# Mutating an antibody against a bacterial decarboxylase

The target is bacterial 2-oxo-4-hydroxy-4-carboxy-5-ureidoimidazoline decarboxylase.

Target sequence: MDISEFNSKNEEQIREELSRCCGSRNWVNCMLSSRPFNGLDQMLEIADKCWEQTNEEDWLESFHHHPKIGDIESLAKKFASTSNMAGDEQSGVKNADMKILQALAEGNRDYEEKFGFIFIVYASGKRAEEMLGILNERMNNDRYSEIRIAAAEQHKITRLRITKMFA

Starting antibody Fv, numbered sequentially along each chain: VH: QVQLQQSGPELVRPGVSVKISCKGSGYTFTSYSMHWVKQSHAKSLEWIGVFYIRYDYANYNQKFKGRATMTVDKSSSTAYMELARLTSEDSAIYYCARTPEPSSPLGPLAYWGQGTSVTVSS VL: DIVLTQSPASLAVSLGQRATISCRASESLSDGGDIYLNWFQQKPGQPPKLLISAASNLESGVPARFIGSGSGTDFSLNIHPVEEDDTAMYFCQQSQSLSRTFGGGTKLEIK

The predicted pose of the binder on its target:
């Protein structure tokens, strides 16, 4: 889809597309009020500005729209395509993969219990072991710092999703 | 105050194993991972691996996988790194290390033990 | 693994002058405004000491004459004015990936 095609959609259609990028209604409304967009770079700049105007309630709303990936099956699905797990096509997770997935499942539960929201990370291309390292270090943050880090990670995801709309 | 106290120097023959200890104090030991680093001839630094104490999970540099074994004793706040089948190339200083607070997603190795000298001689 | 190339390997500088050490990464160490390049000082018989995090953030207790800069793949550590206490090895280190890697080191000597 190109930007001209996107700009020609009705408001409901554009709202749906933007909501798939970020689940914050205030961010979506800010983006809608900034139409039409003059190109991908300008649209991303507007997305940045709209996100700067958001607050904790908006961040939590956007986090809620992510699938909860806190159990072994969900984690196995998440990492199946980014690993050399040819056996998983046929039977599922191997023993070594199970240990890392169990650690991530425990970590995700502990994180949500501590902070009150799910673990948000921009993880394009990261392996499960890298994810565990990031989670382990962020577990030591206070909530004030952590929710701001999570909001920044959400915005990286949002920018990627916008870019992918026009690929 | 974060302190990492390592075991003393080791002089060993080729083919045996050595087990190095690192006692952490001044922080909640189980809340942080323990990293291990090799320094050959006071020059090159090589990451050996990390043990996530919170999750009982070890991740190794491929170069050391199968020879290095990292473990912990939570009751004594002590991490261990055992290196097997030693050769003269394993003669080095071995450090334990920890990331700072507050951590970025993957922080620098800010706190270091004093180092353990291992000498492998025939 | 991310390869870090330091230059020069050895540097002799007169007291009070400027020392410049460079570090080049095999891939970008910048991600969404975060920079994962760190600088360490190591004096003989001591473990490495963190001087600078995130390319330019001075660690507590480190003198302001240590100045880190750079982004992407190209980074530098400047020491000005160089003091006698600065005789040490200096390493860059990346924390972008789980496998931390280090530069080969730069030996700084005072002439």
């Amino acid at each position: 889809m190109d930007i001209s095609e996107f700009n020609s959609k009705n408001e409901e259609q554009i709202r749906e597309e933007l909501s798939r990028c970020c689940g914050s209604r205030n961010w979506v409304n800010c983006m809608l009020s900034s139409r039409p967009f003059n190109g991908l770079d300008q649209m991303l700049e507007i997305a940045d500005k709209c996100w700067e105007q958001t607050n904790e309630e908006d961040w939590l709303e956007s986090f809620h729209h992510h699938p909860k990936i806190g159990d072994i099956e969900s984690l196995a699905k998440k990492f199946a395509s980014t690993s050399n797990m040819a056996g998983d096509e046929q039977s599922g997770v191997k023993n070594a993969d199970m240990k890392i997935l169990q650690a991530l499942a425990e970590g995700n539960r502990d994180y949500e219990e501590k902070f009150g929201f799910i673990f948000i990370v921009y993880a394009s291309g990261k392996r499960a072991e890298e994810m565990l390292g990031i989670l382990n270090e962020r577990m030591n943050n206070d909530r004030y710092s952590e929710i701001r880090i999570a909001a920044a990670e959400q915005h990286k995801i949002t920018r990627l999703r916008i870019t992918k709309m026009f690929a | 105050q974060v302190q990492l106290q390592q075991s003393g120097p080791e002089l060993v023959r080729p083919g045996v194993s050595v087990k190095i200890s690192c006692k952490g104090s001044g922080y909640t030991f189980t809340s942080y991972s323990m990293h291990w680093v090799k320094q050959s001839h006071a020059k090159s630094l090589e990451w050996i691996g990390v043990f996530y104490i919170r999750y009982d999970y070890a991740n190794y540099n491929q170069k050391f996988k199968g020879r290095a074994t990292m473990t912990v004793d939570k009751s004594s706040s002590t991490a261990y790194m055992e290196l097997a089948r030693l050769t003269s190339e394993d003669s080095a200083i071995y450090y334990c290390a920890r990331t700072p607070e507050p951590s970025s997603p993957l922080g620098p190795l800010a706190y270091w033990g004093q180092g353990t000298s291992v000498t492998v001689s025939s | 693994d991310i390869v870090l190339t330091q230059s020069p390997a050895s540097l002799a500088v007169s007291l009070g002058q400027r020392a410049t050490i460079s570090c080049r990464a095999s891939e970008s160490l910048s991600d969404g405004g975060d920079i994962y390049l760190n600088w360490f000082q190591q004096k003989p018989g001591q473990p490495p000491k963190l001087l600078i995090s995130a390319a330019s953030n001075l660690e507590s207790g480190v003198p302001a004459r240590f100045i880190g800069s750079g982004s992407g793949t190209d980074f530098s550590l400047n020491i000005h004015p160089v003091e006698e206490d600065d005789t040490a090895m200096y390493f860059c280190q990346q924390s972008q990936s789980l496998s931390r890697t280090f530069g080969g080191g730069t030996k700084l000597e005072i002439k």

Every structure and binding outcome here is a computed prediction, with no measurement behind it.

## VH R54Y, VH Y57A and VL L98F

What happens when two aromatic rings are added and another is removed?

Prediction: The variant underperforms badly in silico. Originally, VH Arg54 hydrogen-bonds to target Asn136 and Asn140, VH Tyr57 rests against target Lys99, Ile100, Glu129 and Leu132, and VL Leu98 meets target Glu129. The variant has no reliable binding pose, and the blame cannot be apportioned.

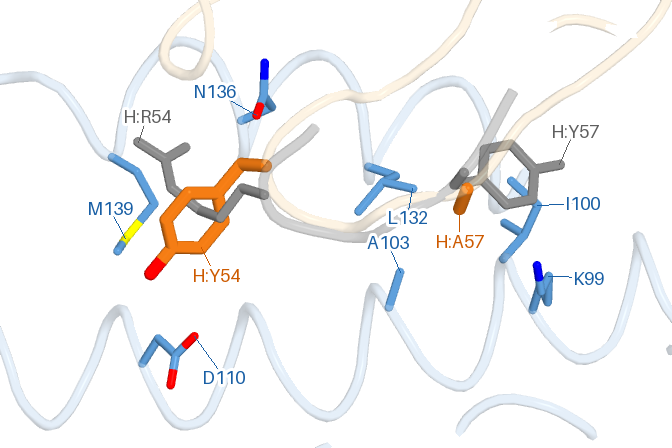
VH Y57A and R54Y near target Lys99, Ile100, Leu132 and Asn136, with old side chains gray, new ones orange and target residues blue. Throughout, dashed lines are the polar contacts of just the one model drawn; some don't hold up in repeat predictions, and the text doesn't count them.

## VH Y32F, VH P105L and VL L98F

How do three more hydrophobic side chains fare?

Prediction: Predicted binding is sharply reduced. In the starting design, VH Tyr32, VH Pro105 and VL Leu98 touch target Asn140, Ile134 and Glu129, respectively. The mutated antibody cannot be placed with confidence, so its contacts offer no explanation.

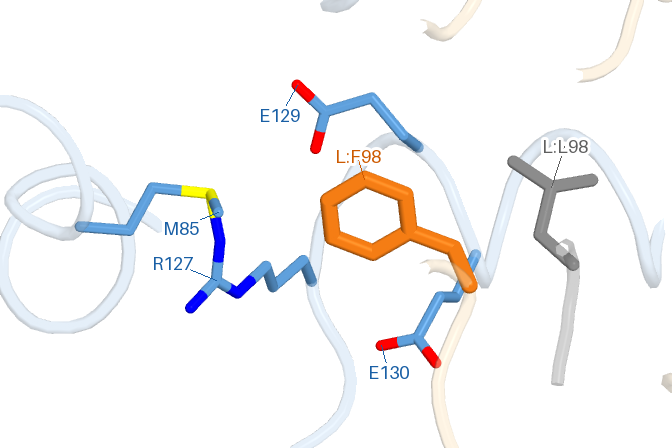
VL L98F near target Met85, Arg127, Glu129 and Glu130.

## VH S31L, VH Y32Q and VL R100Y

What follows from reworking CDR-H1 while removing a VL charge?

Prediction: Computed binding is essentially unchanged. VH Leu31 keeps serine's hydrogen bond to target Asn140, which needs only the backbone, while VH Gln32 merely grazes the target. VL Tyr100 loses the salt bridge to target Glu137, but VH Thr99 and Ser103 now hydrogen-bond to that glutamate, perhaps compensating.

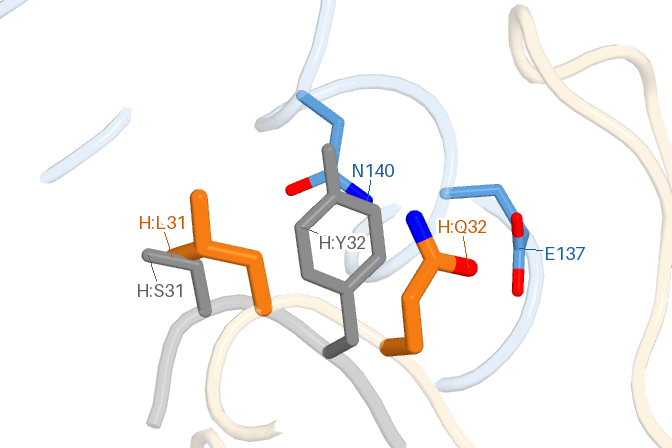
VH S31L and Y32Q beside target Glu137 and Asn140.

## VH L106R

What does a positive charge do in place of this leucine?

Prediction: The variant performs about as well as the starting design in silico and is not kept. VH Leu106 lies against target Gly133 and Ile134, whereas arginine sits near the like-charged target Lys126. New hydrogen bonds from VH Ser103 to target Glu137 and Asn141 may offset that cost.

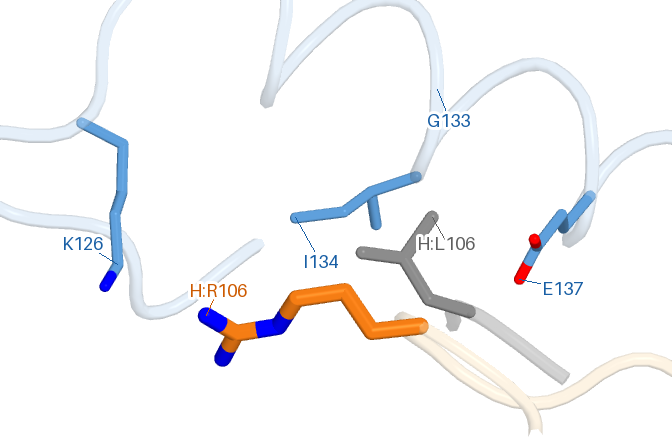
VH L106R among target Lys126, Gly133, Ile134 and Glu137.

## VH S104M, VL S97E and VL L98E

How does the interface respond to a methionine and two glutamates?

Prediction: The modelled interface deteriorates severely, leaving no dependable pose. Beforehand, VH Ser104 brushes target Glu137, VL Ser97 brushes target Glu130, and VL Leu98 contacts target Glu129. Repulsion between the added acids and this acidic patch is plausible, though methionine may contribute.

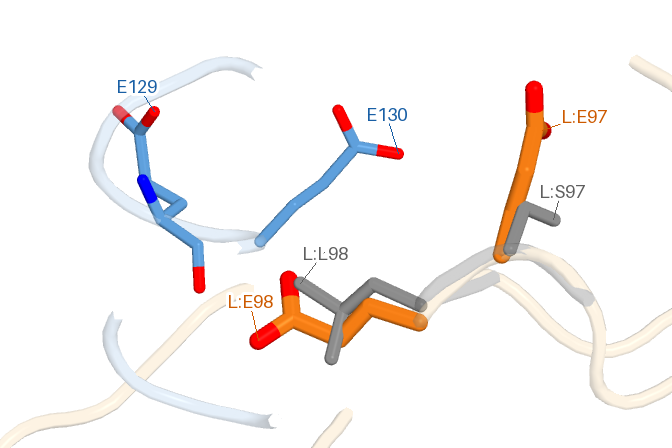
VL L98E and S97E, overlaid on the earlier pose, near target Glu129 and Glu130.

## VH Y52H, VH D56S and VL D34F

What comes of shrinking a ring and removing two aspartates?

Prediction: The combination is computed to be roughly neutral, so the starting sequence remains the working design. VH His52 loses tyrosine's contact with target Leu132. VL Phe34 reaches target Ile149, shedding both aspartate's salt bridge to target Lys156 and its likely repulsion from target Glu153. Gains and losses seem to cancel.

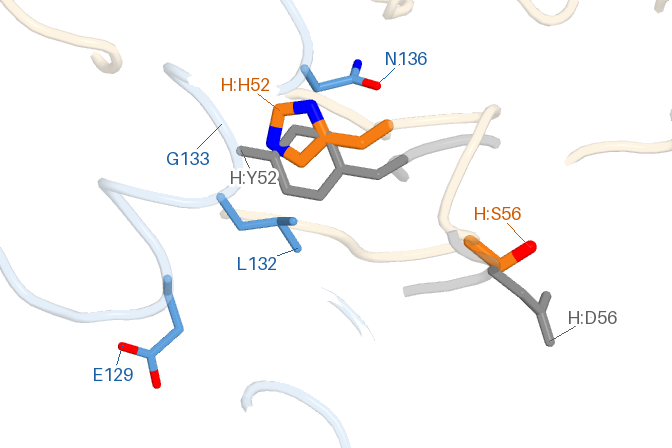
VH Y52H and D56S with target Glu129, Leu132, Gly133 and Asn136.

## VH Y52H, P105H and L106F

What if the same histidine arrives with two aromatic residues in CDR-H3?

Prediction: This variant outperforms the start in silico and becomes the working design. VH His52 keeps target Leu132 but releases target Gly133 and Asn136, and VH Ser33 gains a hydrogen bond to that asparagine. VH His105 inherits proline's contact with target Ile134, while VH Phe106 extends leucine's reach to target Glu130. Target Glu137 loses its bonds to VH Gly107 and VL Arg100 but gains one to VH Thr99. No single mutation can take the credit.

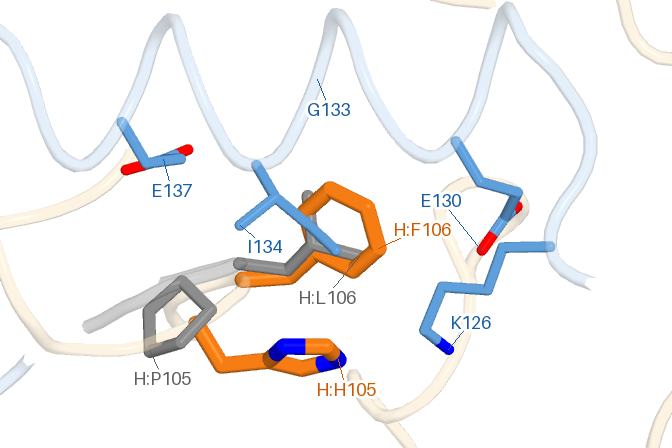
VH L106F and P105H near target Glu130, Gly133 and Ile134.

## VH H105G

What is the effect of removing just the side chain at VH 105?

Prediction: The mutation is computed to be strongly unfavorable. VH His105 leans on target Ile134, and with glycine no convincing pose emerges. Lost packing or added flexibility may matter in this particular sequence context.

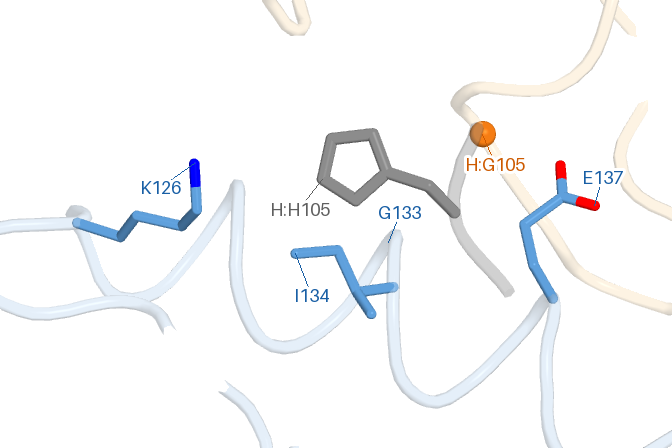
VH H105G, overlaid on the earlier pose, near target Lys126, Ile134 and Glu137.

## VH F106L

How does a return to leucine compare?

Prediction: Predicted binding is improved, and the reversion joins the working design. VH Leu106 gives up target Glu130 but still covers target Gly133 and Ile134, while VL Asp31 gains a salt bridge to target Lys126. Leucine may fit this small nonpolar patch more comfortably. A mutation inside a favorable combination, as phenylalanine was, need not be helpful itself.

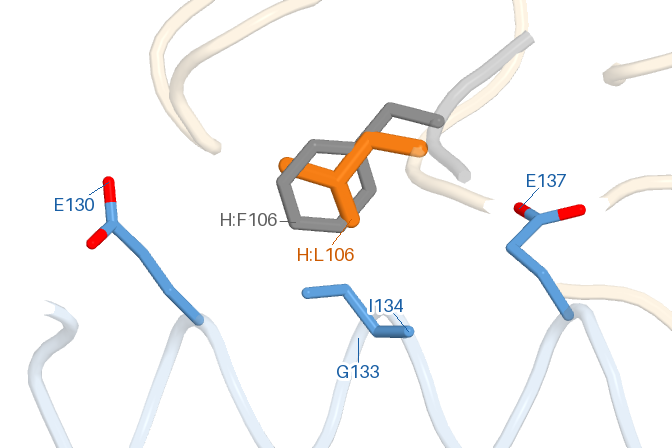
VH F106L beside target Glu130, Gly133, Ile134 and Glu137.

## VH S31N, Y32L and R54K

What happens when the residues around target Asn140 change together?

Prediction: The modelled interface deteriorates. VH Asn31 loses the backbone hydrogen bond to target Asn140, although VH Leu32 preserves packing there. VH Lys54 forms a salt bridge with target Asp110 in place of arginine's hydrogen bonds to target Asn136 and Asn140. Lysine keeps the charge but lacks arginine's broad array of donors, which may be part of the cost.

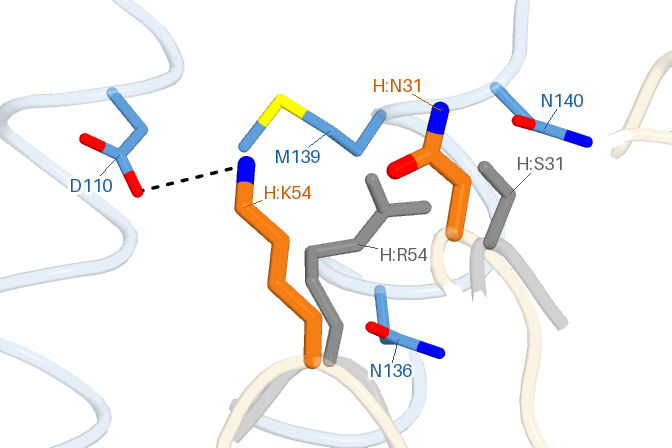
VH R54K and S31N with target Asp110, Asn136, Met139 and Asn140.

## VL L98R

How does arginine fare beside the target's glutamates?

Prediction: Modelled binding is greatly reduced. VL Leu98 lies against target Glu129 and hydrogen-bonds through its backbone to target Glu130. Arginine yields no trustworthy pose despite its complementary charge, suggesting that shape matters here.

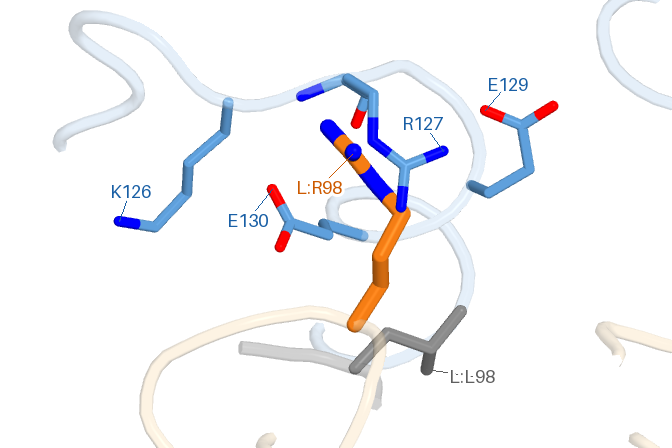
VL L98R, overlaid on the earlier pose, near target Lys126, Arg127, Glu129 and Glu130.

## VH Y55I

What does trading this ring for a branched side chain do?

Prediction: In silico, the variant underperforms by a wide margin. VH Tyr55 spans target Glu106, Gly107, Leu132, Leu135 and Asn136, all in helices. With isoleucine the antibody's placement is uncertain, probably because the shorter side chain cannot cover that surface.

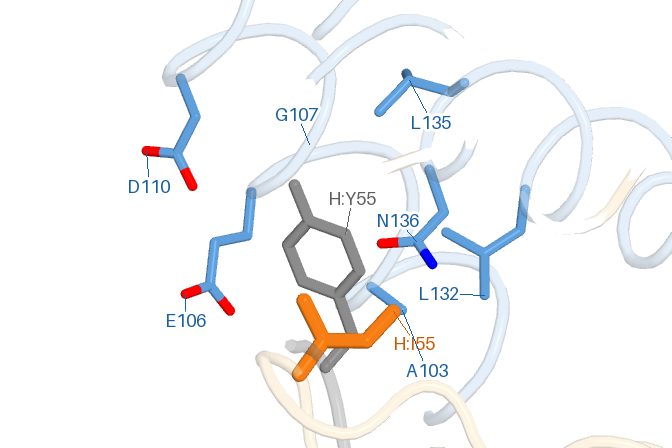
VH Y55I, overlaid on the earlier pose, among target Glu106, Gly107, Leu132, Leu135 and Asn136.

## VH N59K, S104N and L106F

What if phenylalanine returns alongside two polar substitutions?

Prediction: The set is computed to be highly unfavorable. In the working design, VH Asn59 touches target Glu129, VH Ser104 meets target Ile149, and VH Leu106 covers target Gly133 and Ile134. Phenylalanine already trails leucine, but without a credible pose the size of this drop is unexplained.

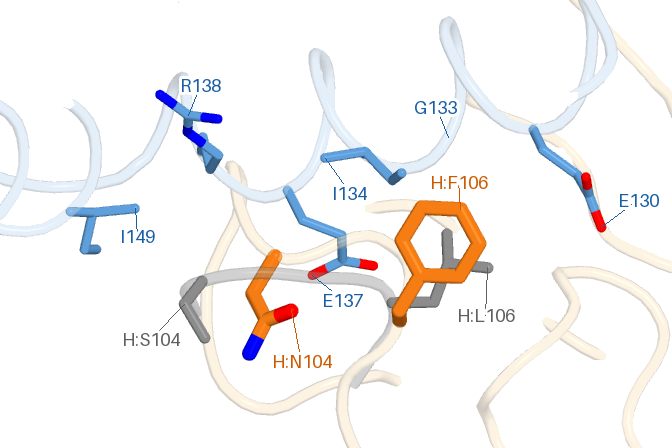
VH L106F and S104N, overlaid on the earlier pose, near target Gly133, Ile134 and Ile149.

## VH S104R, VH H105G and VL D31E

How does glycine behave with an arginine neighbor and a longer acid in VL?

Prediction: The modelled interface improves, and all three mutations are kept. VL Glu31 retains aspartate's contacts with target Tyr122 and Lys126 and adds a salt bridge to target Lys156, despite nearing the like-charged target Glu153. VH Arg104, like serine, contacts target Ile149. VH Gly105 only skims target Ile134, but VH Ser103 and the VH Gly107 backbone gain hydrogen bonds to target Glu137.

Glycine is strongly unfavorable alone, so its effect appears to depend on its partners. They may steady a more flexible loop, though their roles are not isolated.

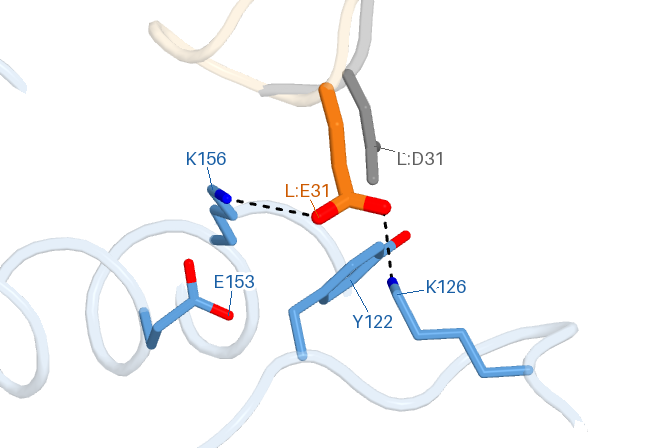
VL D31E among target Tyr122, Lys126, Glu153 and Lys156.

## VH Y32V, R54L and D56E

What results from two aliphatic substitutions and a longer acid?

Prediction: Predicted binding is reduced drastically, and no reliable complex emerges. VH Tyr32 ordinarily meets target Asn140, while VH Asp56 has no lasting target contact. Leucine cannot reproduce the hydrogen bonds from VH Arg54 to target Asn136 and Asn140, making it a likely contributor.

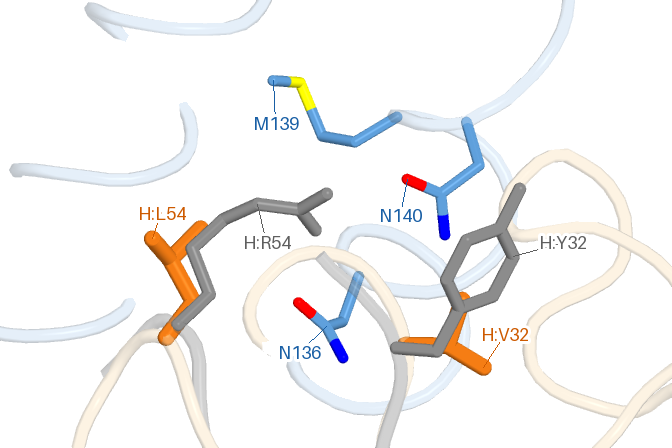
VH R54L and Y32V, overlaid on the earlier pose, near target Asn136, Met139 and Asn140.

## The resulting design: VH Y52H, S104R and P105G with VL D31E

The best design carries these four net mutations and far outperforms the start in silico, with a confidently modelled interface.

Its sequence: VH: QVQLQQSGPELVRPGVSVKISCKGSGYTFTSYSMHWVKQSHAKSLEWIGVFHIRYDYANYNQKFKGRATMTVDKSSSTAYMELARLTSEDSAIYYCARTPEPSRGLGPLAYWGQGTSVTVSS VL: DIVLTQSPASLAVSLGQRATISCRASESLSEGGDIYLNWFQQKPGQPPKLLISAASNLESGVPARFIGSGSGTDFSLNIHPVEEDDTAMYFCQQSQSLSRTFGGGTKLEIK

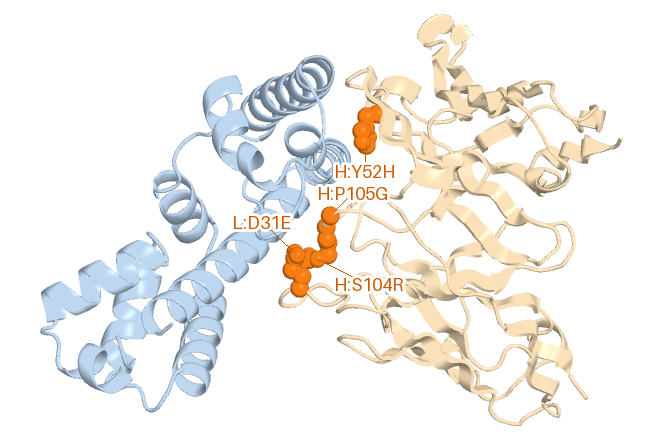
The final complex, with the target pale blue, the antibody pale orange and side chains that differ from the start as orange spheres.

## What this target wants from a binder

The predictions favor a binder that covers the helical stretch from target Glu129 to Asn140 and satisfies its polar groups. Arginine at VH 54 hydrogen-bonds to target Asn136 and Asn140, supported by VH Ser33 and the VH Ser31 backbone. Every variant replacing that arginine underperforms, although none changes it alone. Target Glu137 draws hydrogen bonds from CDR-H3 and a salt bridge from VL Arg100, and these partners appear partly interchangeable.

For packing, the predictions favor tyrosine's broad ring at VH 55 and moderately sized leucines at VH 106 and VL 98. VH His52 and Tyr57 also cover target Leu132. Acids at VL 31 and 34 complement the patch formed by target Lys126 and Lys156, though the evidence for VL Glu31 comes only together with VH Arg104 and Gly105.

The modelling argues against isoleucine at VH 55, phenylalanine at VH 106, and glycine at VH 105 without its companion mutations. It also discourages replacing VL Leu98, even with an arginine whose charge seems to suit the target.